# Side-chain replacements in a minibinder against a DUF6448 family protein

The target is a DUF6448 family protein, or possibly one domain of it.

Target sequence: MKQRISSIAFLSLLGLLILSQNTFAHCDGLDGPVVIAAKKALETENVNLVLIWVQEENIEHITHVFNHTLSVRKLNADAQKLADRFFFETLVRIHRAGEGASYNGLKPAGRDLGPAIPAADKALETGSAKELLKLLNDEVTHGLQSRFKKAMELKNYDVNNVAAGQEFVKAYVEYFHFAEGIYEATQKIGHGHPADDNLDNEHHENHQN

Starting minibinder sequence: MRFHSDYARLARRLIRRYGRLSAADRAIVDLALEYLRDADKARARGEPPGFSEEDAIRVLERIAKKA

Modelled complex:
Amino acid sequence: MKQRISSIAFLSLLGLLILSQNTFAHCDGLDGPVVIAAKKALETENVNLVLIWVQEENIEHITHVFNHTLSVRKLNADAQKLADRFFFETLVRIHRAGEGASYNGLKPAGRDLGPAIPAADKALETGSAKELLKLLNDEVTHGLQSRFKKAMELKNYDVNNVAAGQEFVKAYVEYFHFAEGIYEATQKIGHGHPADDNLDNEHHENHQN
Amino acid sequence: MRFHSDYARLARRLIRRYGRLSAADRAIVDLALEYLRDADKARARGEPPGFSEEDAIRVLERIAKKA
């Protein structure tokens, strides 16, 4: 019981990461955490701010590109724009490769990531998961109640009306898949990607997320 | 517009003129060519080119005209 309550809060954060490929894609945006760290690193001339986003084998390469970026970006405005973008794209590419994810280009700022990712980021920024927990609990409650109600409304179909029975089966399947999906998301530990392979590949191994 | 031959010709033109470029323009050319080389490697892996590839070519073209 106690461990489940703690695990639910912790696994809610991990569940967001696992349930959405957009969680990895969040790191590839111009307004994502990797590019924010890169901008700060360039402004403060401190490469350590970006080295946390890459694996050991890439530290030397990122440090080289960072120092090259610093020297070029001081020369004029066009140089700054090019050097900074090159650095952002290189850093995001290497970060995603370290996660075992394909790189699909650096994405523009302002993408609609839905409500969960911004709420999770805000929770870490403010030190309170209260708004994120409310969002998730409300969505689970609403989604489960809606599906349960529809299944119950259709449950007593006329057994000689096959179409009515089929509508019940559709509602029943949606109901139990929703419940099962939520429960399984809460039970996954750390590396709960189904991702062994093909799908999303690899957070399981060495990624710090 | 961005045929392979046009890029290769642009790079050869900049390399031929490299010693006549300012130190700032040489640094910009070096970085832009490195970026474009990395974009070629990404294509070889089946990845899309970076969205700044067009900016890198544009900057190289501007430097080539002014030299």
């Amino acid at each position: 019981m106690k461990q489940r309550i703690s695990s639910i809060a912790f696994l809610s954060l991990l569940g967001l990461l696992i349930l959405s490929q957009n969680t990895f894609a969040h790191c590839d945006g111009l307004d994502g955490p990797v590019v924010i760290a890169a901008k700060k690193a360039l402004e403060t001339e401190n490469v350590n701010l970006v080295l946390i986003w890459v694996q050991e084998e890439n530290i030397e390469h990122i440090t080289h590109v960072f120092n090259h970026t610093l020297s070029v970006r001081k020369l004029n405005a066009d140089a700054q724009k090019l050097a900074d973008r090159f650095f952002f794209e290189t850093l995001v590419r290497i970060h995603r490769a370290g996660e075992g994810a394909s790189y699909n280009g650096l994405k523009p700022a302002g993408r609609d990531l839905g409500p969960a990712i911004p709420a999770a980021d805000k929770a870490l920024e403010t030190g309170s998961a209260k708004e994120l927990l409310k969002l998730l609990n409300d969505e689970v409650t609403h989604g489960l109640q809606s599906r349960f109600k529809k299944a119950m409304e259709l449950k007593n179909y006329d057994v000689n009306n096959v179409a009515a029975g089929q509508e019940f089966v559709k509602a029943y399947v949606e109901y139990f898949h929703f419940a099962e999906g939520i429960y399984e998301a809460t039970q996954k530990i750390g590396h709960g990607h189904p991702a062994d392979d093909n799908l999303d590949n690899e957070h399981h191994e060495n990624h710090q997320n | 517009m961005r045929f392979h031959s046009d890029y290769a010709r642009l790079a050869r033109r900049l390399i031929r003129r490299y010693g006549r470029l300012s130190a700032a323009d040489r640094a910009i050319v070096d970085l832009a060519l490195e970026y474009l080389r990395d974009a070629d490697k990404a294509r070889a892996r089946g990845e899309p080119p970076g969205f700044s590839e067009e900016d890198a070519i544009r900057v190289l073209e501007r430097i080539a005209k002014k030299a």

The structures and binding effects described here are computed, not measured, and are best read as plausible estimates.

## R62E

The first design reverses the charge of binder R62, a helix 3 residue that forms a salt bridge with target D78. The predicted effect is neutral, and the starting design remains the baseline. The glutamate finds no lasting partner on the target, which suggests that this salt bridge contributes little.

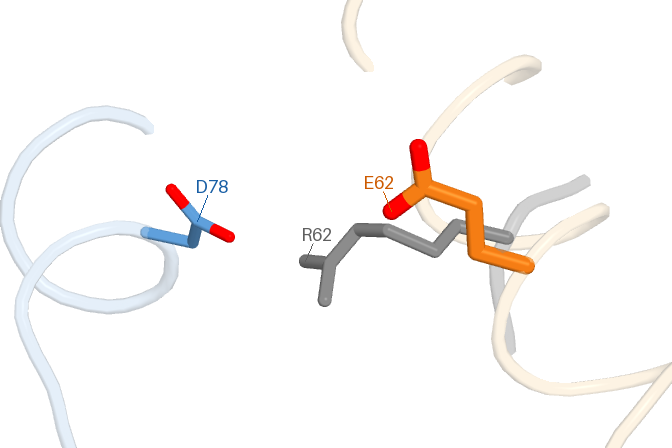
R62E beside target D78, with the old side chain in gray, the new one in orange and target residues in blue. Here and below, any dashes link polar atoms that lie close in one sampled model; only those that persist from model to model count as bonds in the text.

## L31E

Binder L31, in helix 2, lies against target H68, V72, A83 and F86. Replacing it with glutamate gives a predicted loss, and the binder can no longer be placed with confidence. The likely cause is that a carboxylate must shed water to enter this largely nonpolar patch and gains little in return.

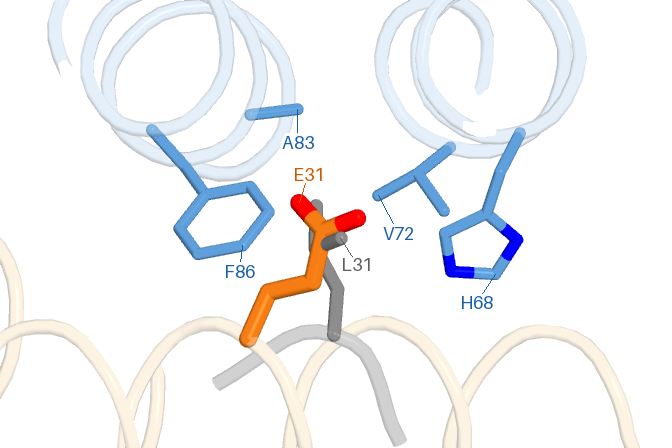
L31E with target H68, V72, A83 and F86.

## A27F

One helical turn earlier, binder A27 only grazes target H68, V72 and L75. With phenylalanine here, the modelled interface deteriorates. No reliable pose emerges, so the new contacts are unknown, but a broad, rigid ring may be unable to fit the gap beside the target helix.

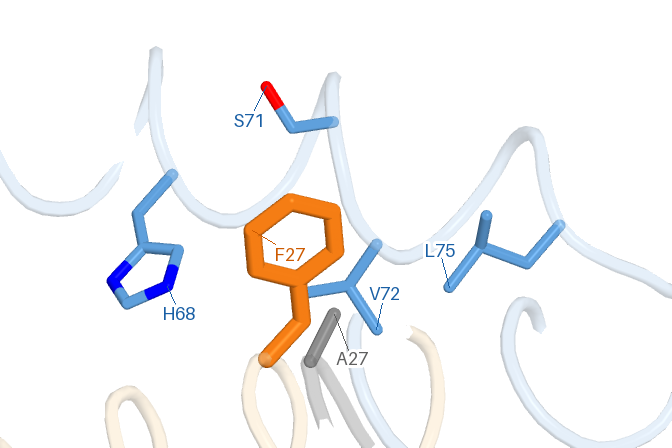
A27F with target H68, S71, V72 and L75.

## E34V

Binder E34, also in helix 2, rests against target F86 and is replaced by valine. The design ranks lower, and its position on the target is uncertain. Valine is more hydrophobic, but it is shorter, cannot hydrogen bond through its side chain and favors helices less; any of these differences could matter.

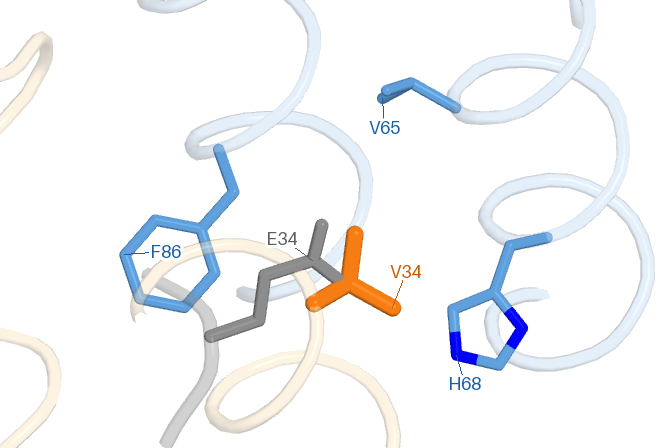
E34V with target V65, H68 and F86.

## I28M

This design puts methionine in place of binder I28, which meets target A79 from helix 2. The replacement is predicted to be harmless but offers no advantage, so the baseline keeps isoleucine. Methionine preserves the contact with A79, suggesting that the site accepts sizeable nonpolar side chains of differing shape.

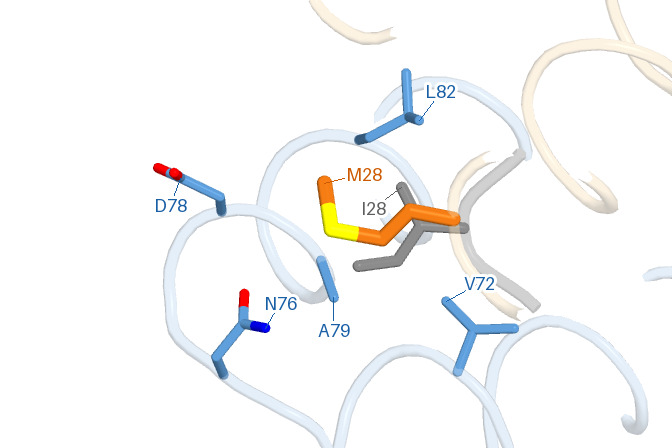
I28M with target V72, N76, D78, A79 and L82.

## A27I

Binder A27, with its faint contacts to target H68, V72 and L75, now becomes isoleucine. The result is a predicted loss, again without a trustworthy pose. Isoleucine branches next to the backbone and may, like phenylalanine, put inflexible bulk where there is little room.

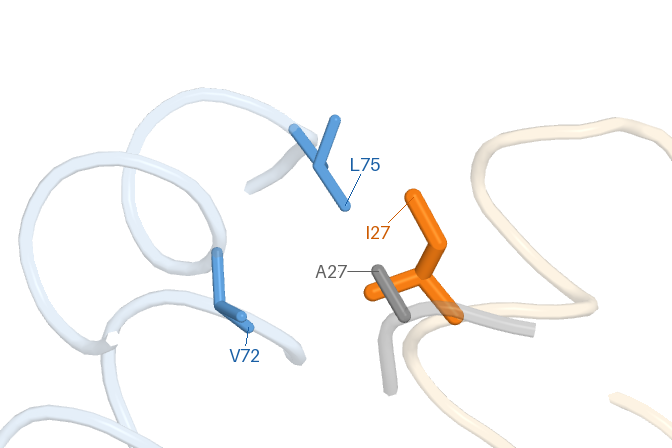
A27I with target V72 and L75.

## S5G

Binder S5 lies in a loop near the N-terminus and has no persistent contact with the target. Replacing it with glycine leaves the ranking essentially unchanged, and the baseline stands. The glycine also stays clear of the target, as might be expected of a position with little part in the interface.

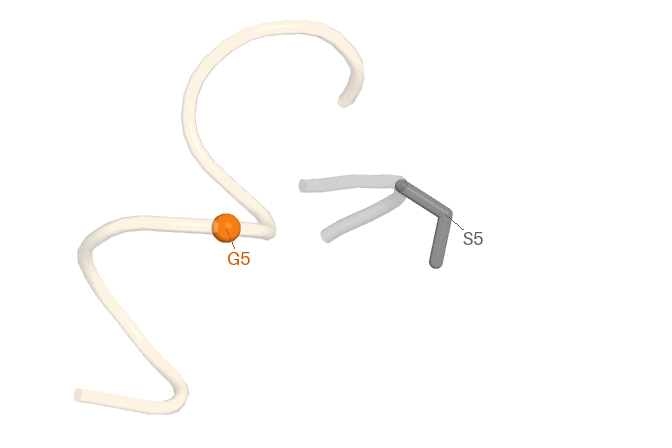
S5G, with the old binder laid onto the new pose and no target residue near enough to draw.

## A24S

Serine replaces binder A24, a helix 2 residue that sits against target L75. The modelled interface improves, and this design becomes the baseline. S24 keeps the L75 contact, while binder L31 additionally reaches target L82. No hydrogen bond from the new hydroxyl to the target appears, so the benefit may come from a small shift in how the helix is seated.

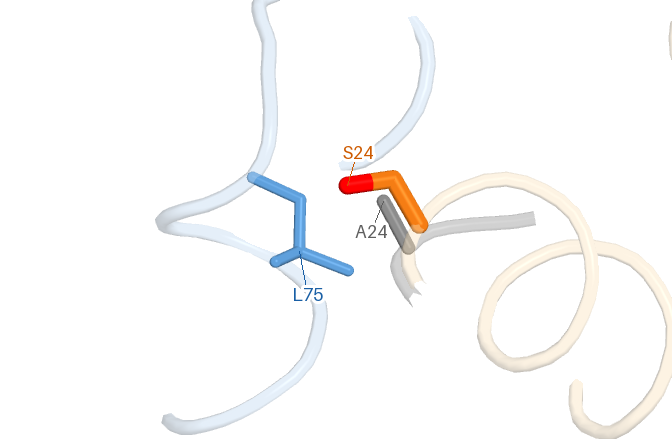
A24S with target L75.

## D55L

Binder D55, in helix 3, forms a salt bridge with target R85 in the starting design but has no stable partner in the current baseline. Leucine at this position is predicted to be harmful and leaves the binding mode unresolved. The contacts do not explain the loss, although the aspartate may offer a loose electrostatic attraction that leucine cannot.

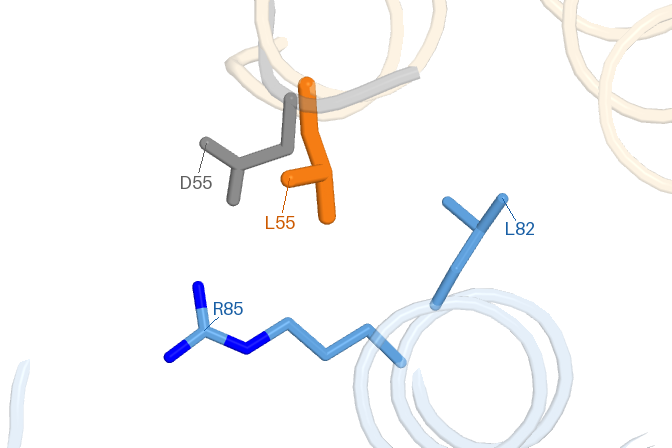
D55L laid onto the earlier design's pose, with target L82 and R85.

## I28A

Binder I28, in contact with target A79, is shortened to alanine. The predicted loss is large, and no dependable pose remains. Since methionine is tolerated here, the position probably needs nonpolar volume, either to fill the space against the target or to support the binder's own fold.

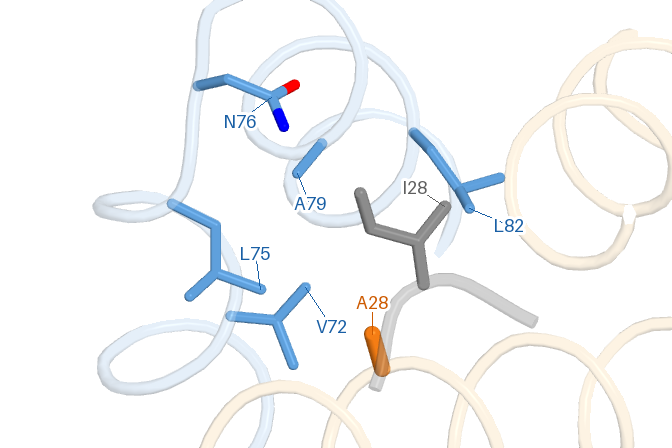
I28A with target V72, L75, N76, A79 and L82.

## D55S

Binder D55, still without a regular target partner, is replaced by the small, polar serine. This design ranks lower than the baseline. Serine makes no sustained contact either, so the contacts again give no explanation. Both leucine and serine remove a negative charge, which points tentatively to the charge as the useful feature.

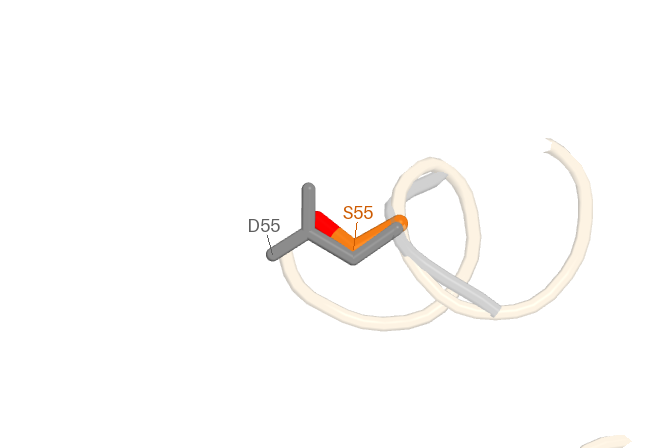
D55S, with the old binder laid onto the new pose and no target residue within drawing range.

## S24E

Binder S24, lying against target L75, becomes glutamate. The design ranks about level with the baseline, and serine is retained. E24 maintains the L75 contact and adds a hydrogen bond to target N76. That bond may be worth little because water competes for both partners, but the position evidently has room for a longer polar residue.

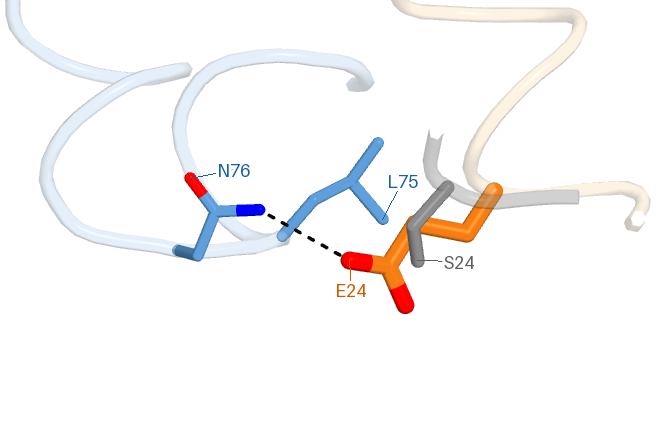
S24E with target L75 and N76.

## E34W

Tryptophan replaces binder E34, the neighbor of target F86. The modelled interface deteriorates sharply, and the binder has no well-defined placement. An aromatic neighbor is thus no assurance that a ring will fit. As both valine and tryptophan lose ground, the site seems to prefer glutamate's slender chain and polar tip to added hydrophobicity.

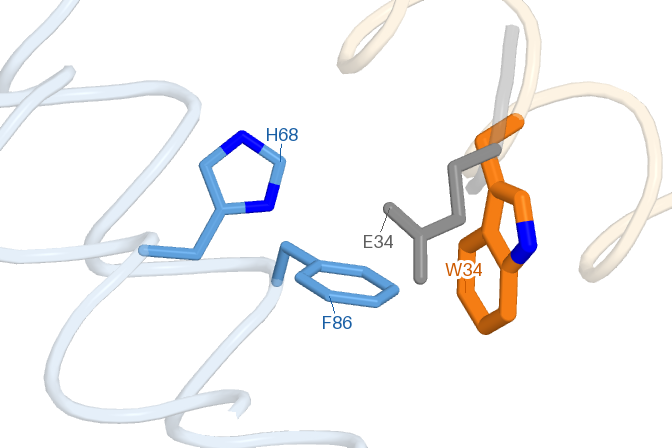
E34W with target H68 and F86.

## D38L

Further along helix 2, binder D38 makes only glancing contact with target F86. Its replacement by leucine brings a predicted loss, even though L38 settles more fully against that ring. The added contact apparently fails to offset some other cost, perhaps the removal of a negative charge near target R93.

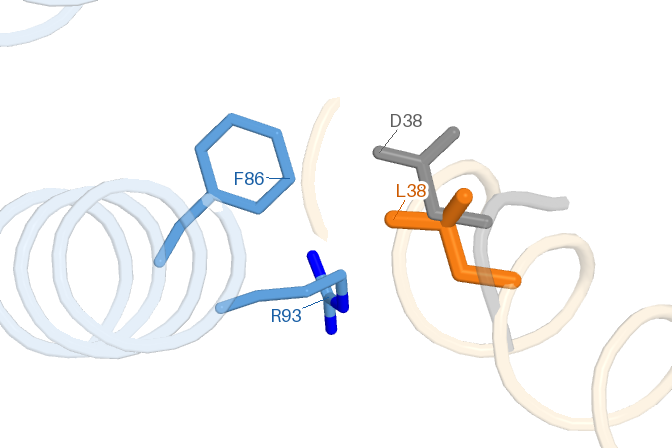
D38L with target F86 and R93.

## S52G

Binder S52, in the loop between helices 2 and 3, leans on target R85 in the baseline and is replaced by glycine. The predicted gain is large, and the design becomes the new baseline. G52 itself merely brushes target L82 and E89. Elsewhere, however, binder E34 gains hydrogen bonds to target H64 and H68, and the backbone of binder P48 gains one to target R93.

Glycine has no side chain and allows backbone angles that other residues disfavor, so it plausibly lets the loop, and helix 2 with it, settle more closely. The histidine bonds also offer a possible reason for the earlier preference for glutamate at binder position 34.

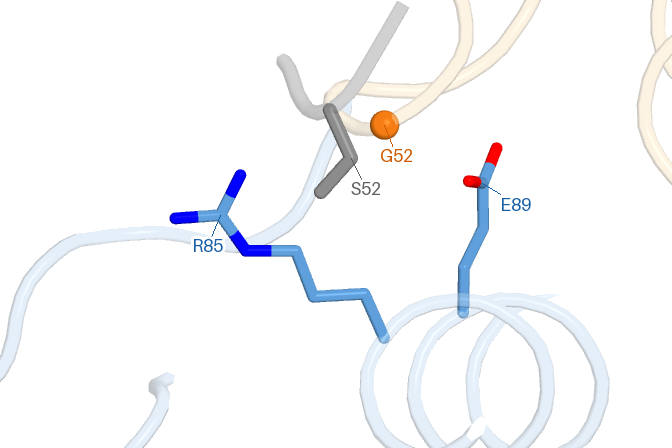
S52G with target R85 and E89.

## A27M

In this baseline, binder A27 still lies just within reach of target H68, V72 and L75. Replacing it with methionine is predicted to be helpful, and the change is carried forward. M27 lies along target S71 and L75. Being unbranched and flexible, it can probably bend along a surface that phenylalanine and isoleucine fit poorly. Those replacements were made before A24S and S52G, however, so the changed background may also contribute.

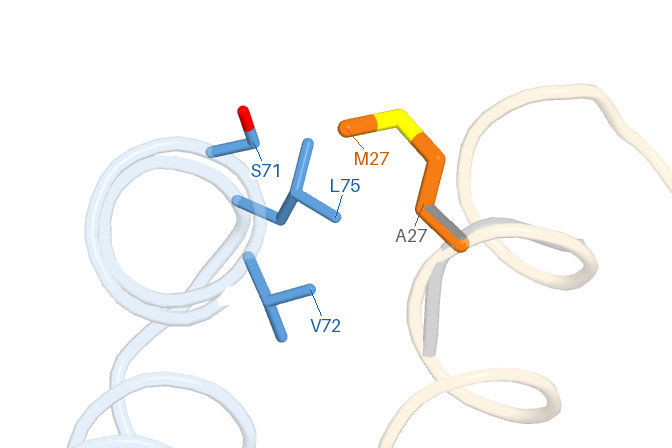
A27M with target S71, V72 and L75.

## The resulting design

The best design combines A24S, S52G and A27M. It ranks far higher than the starting design, and its interface is predicted with confidence.

Final sequence: MRFHSDYARLARRLIRRYGRLSASDRMIVDLALEYLRDADKARARGEPPGFGEEDAIRVLERIAKKA

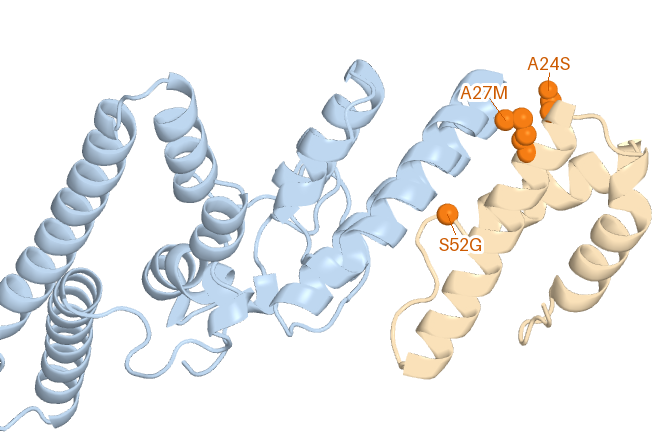
The whole final complex, with the target in pale blue, the binder in pale orange and the side chains that differ from the start as orange spheres.

## What the predictions favor for this target

The predictions favor a nonpolar core presented by binder helix 2. Binder L31 covers target H68, V72, L82, A83 and F86, and should not be exchanged for an acid. Binder position 28 needs a substantial hydrophobic residue, isoleucine or methionine, against target A79, while position 27 is best served by flexible methionine along target S71 and L75. Binder Y35 extends the modelled core across target L82, R85 and F86 and hydrogen bonds to E89, though its importance is untested.

Around this core, polar residues are preferred. The binder does best with glutamate at 34, facing target H64 and H68, and aspartate at 38 and 55; in the final model, D55 forms salt bridges with target K81 and R85. Serine or glutamate suits binder position 24, and glycine at 52 appears to help the loop engage the target. Binder positions 5 and 62 tolerate the replacements tried.

The changes to avoid, according to the predictions, are a buried charge at binder position 31, a small side chain at 28, rigid or branched bulk at 27, and hydrophobic replacements for the acids at 34, 38 and 55.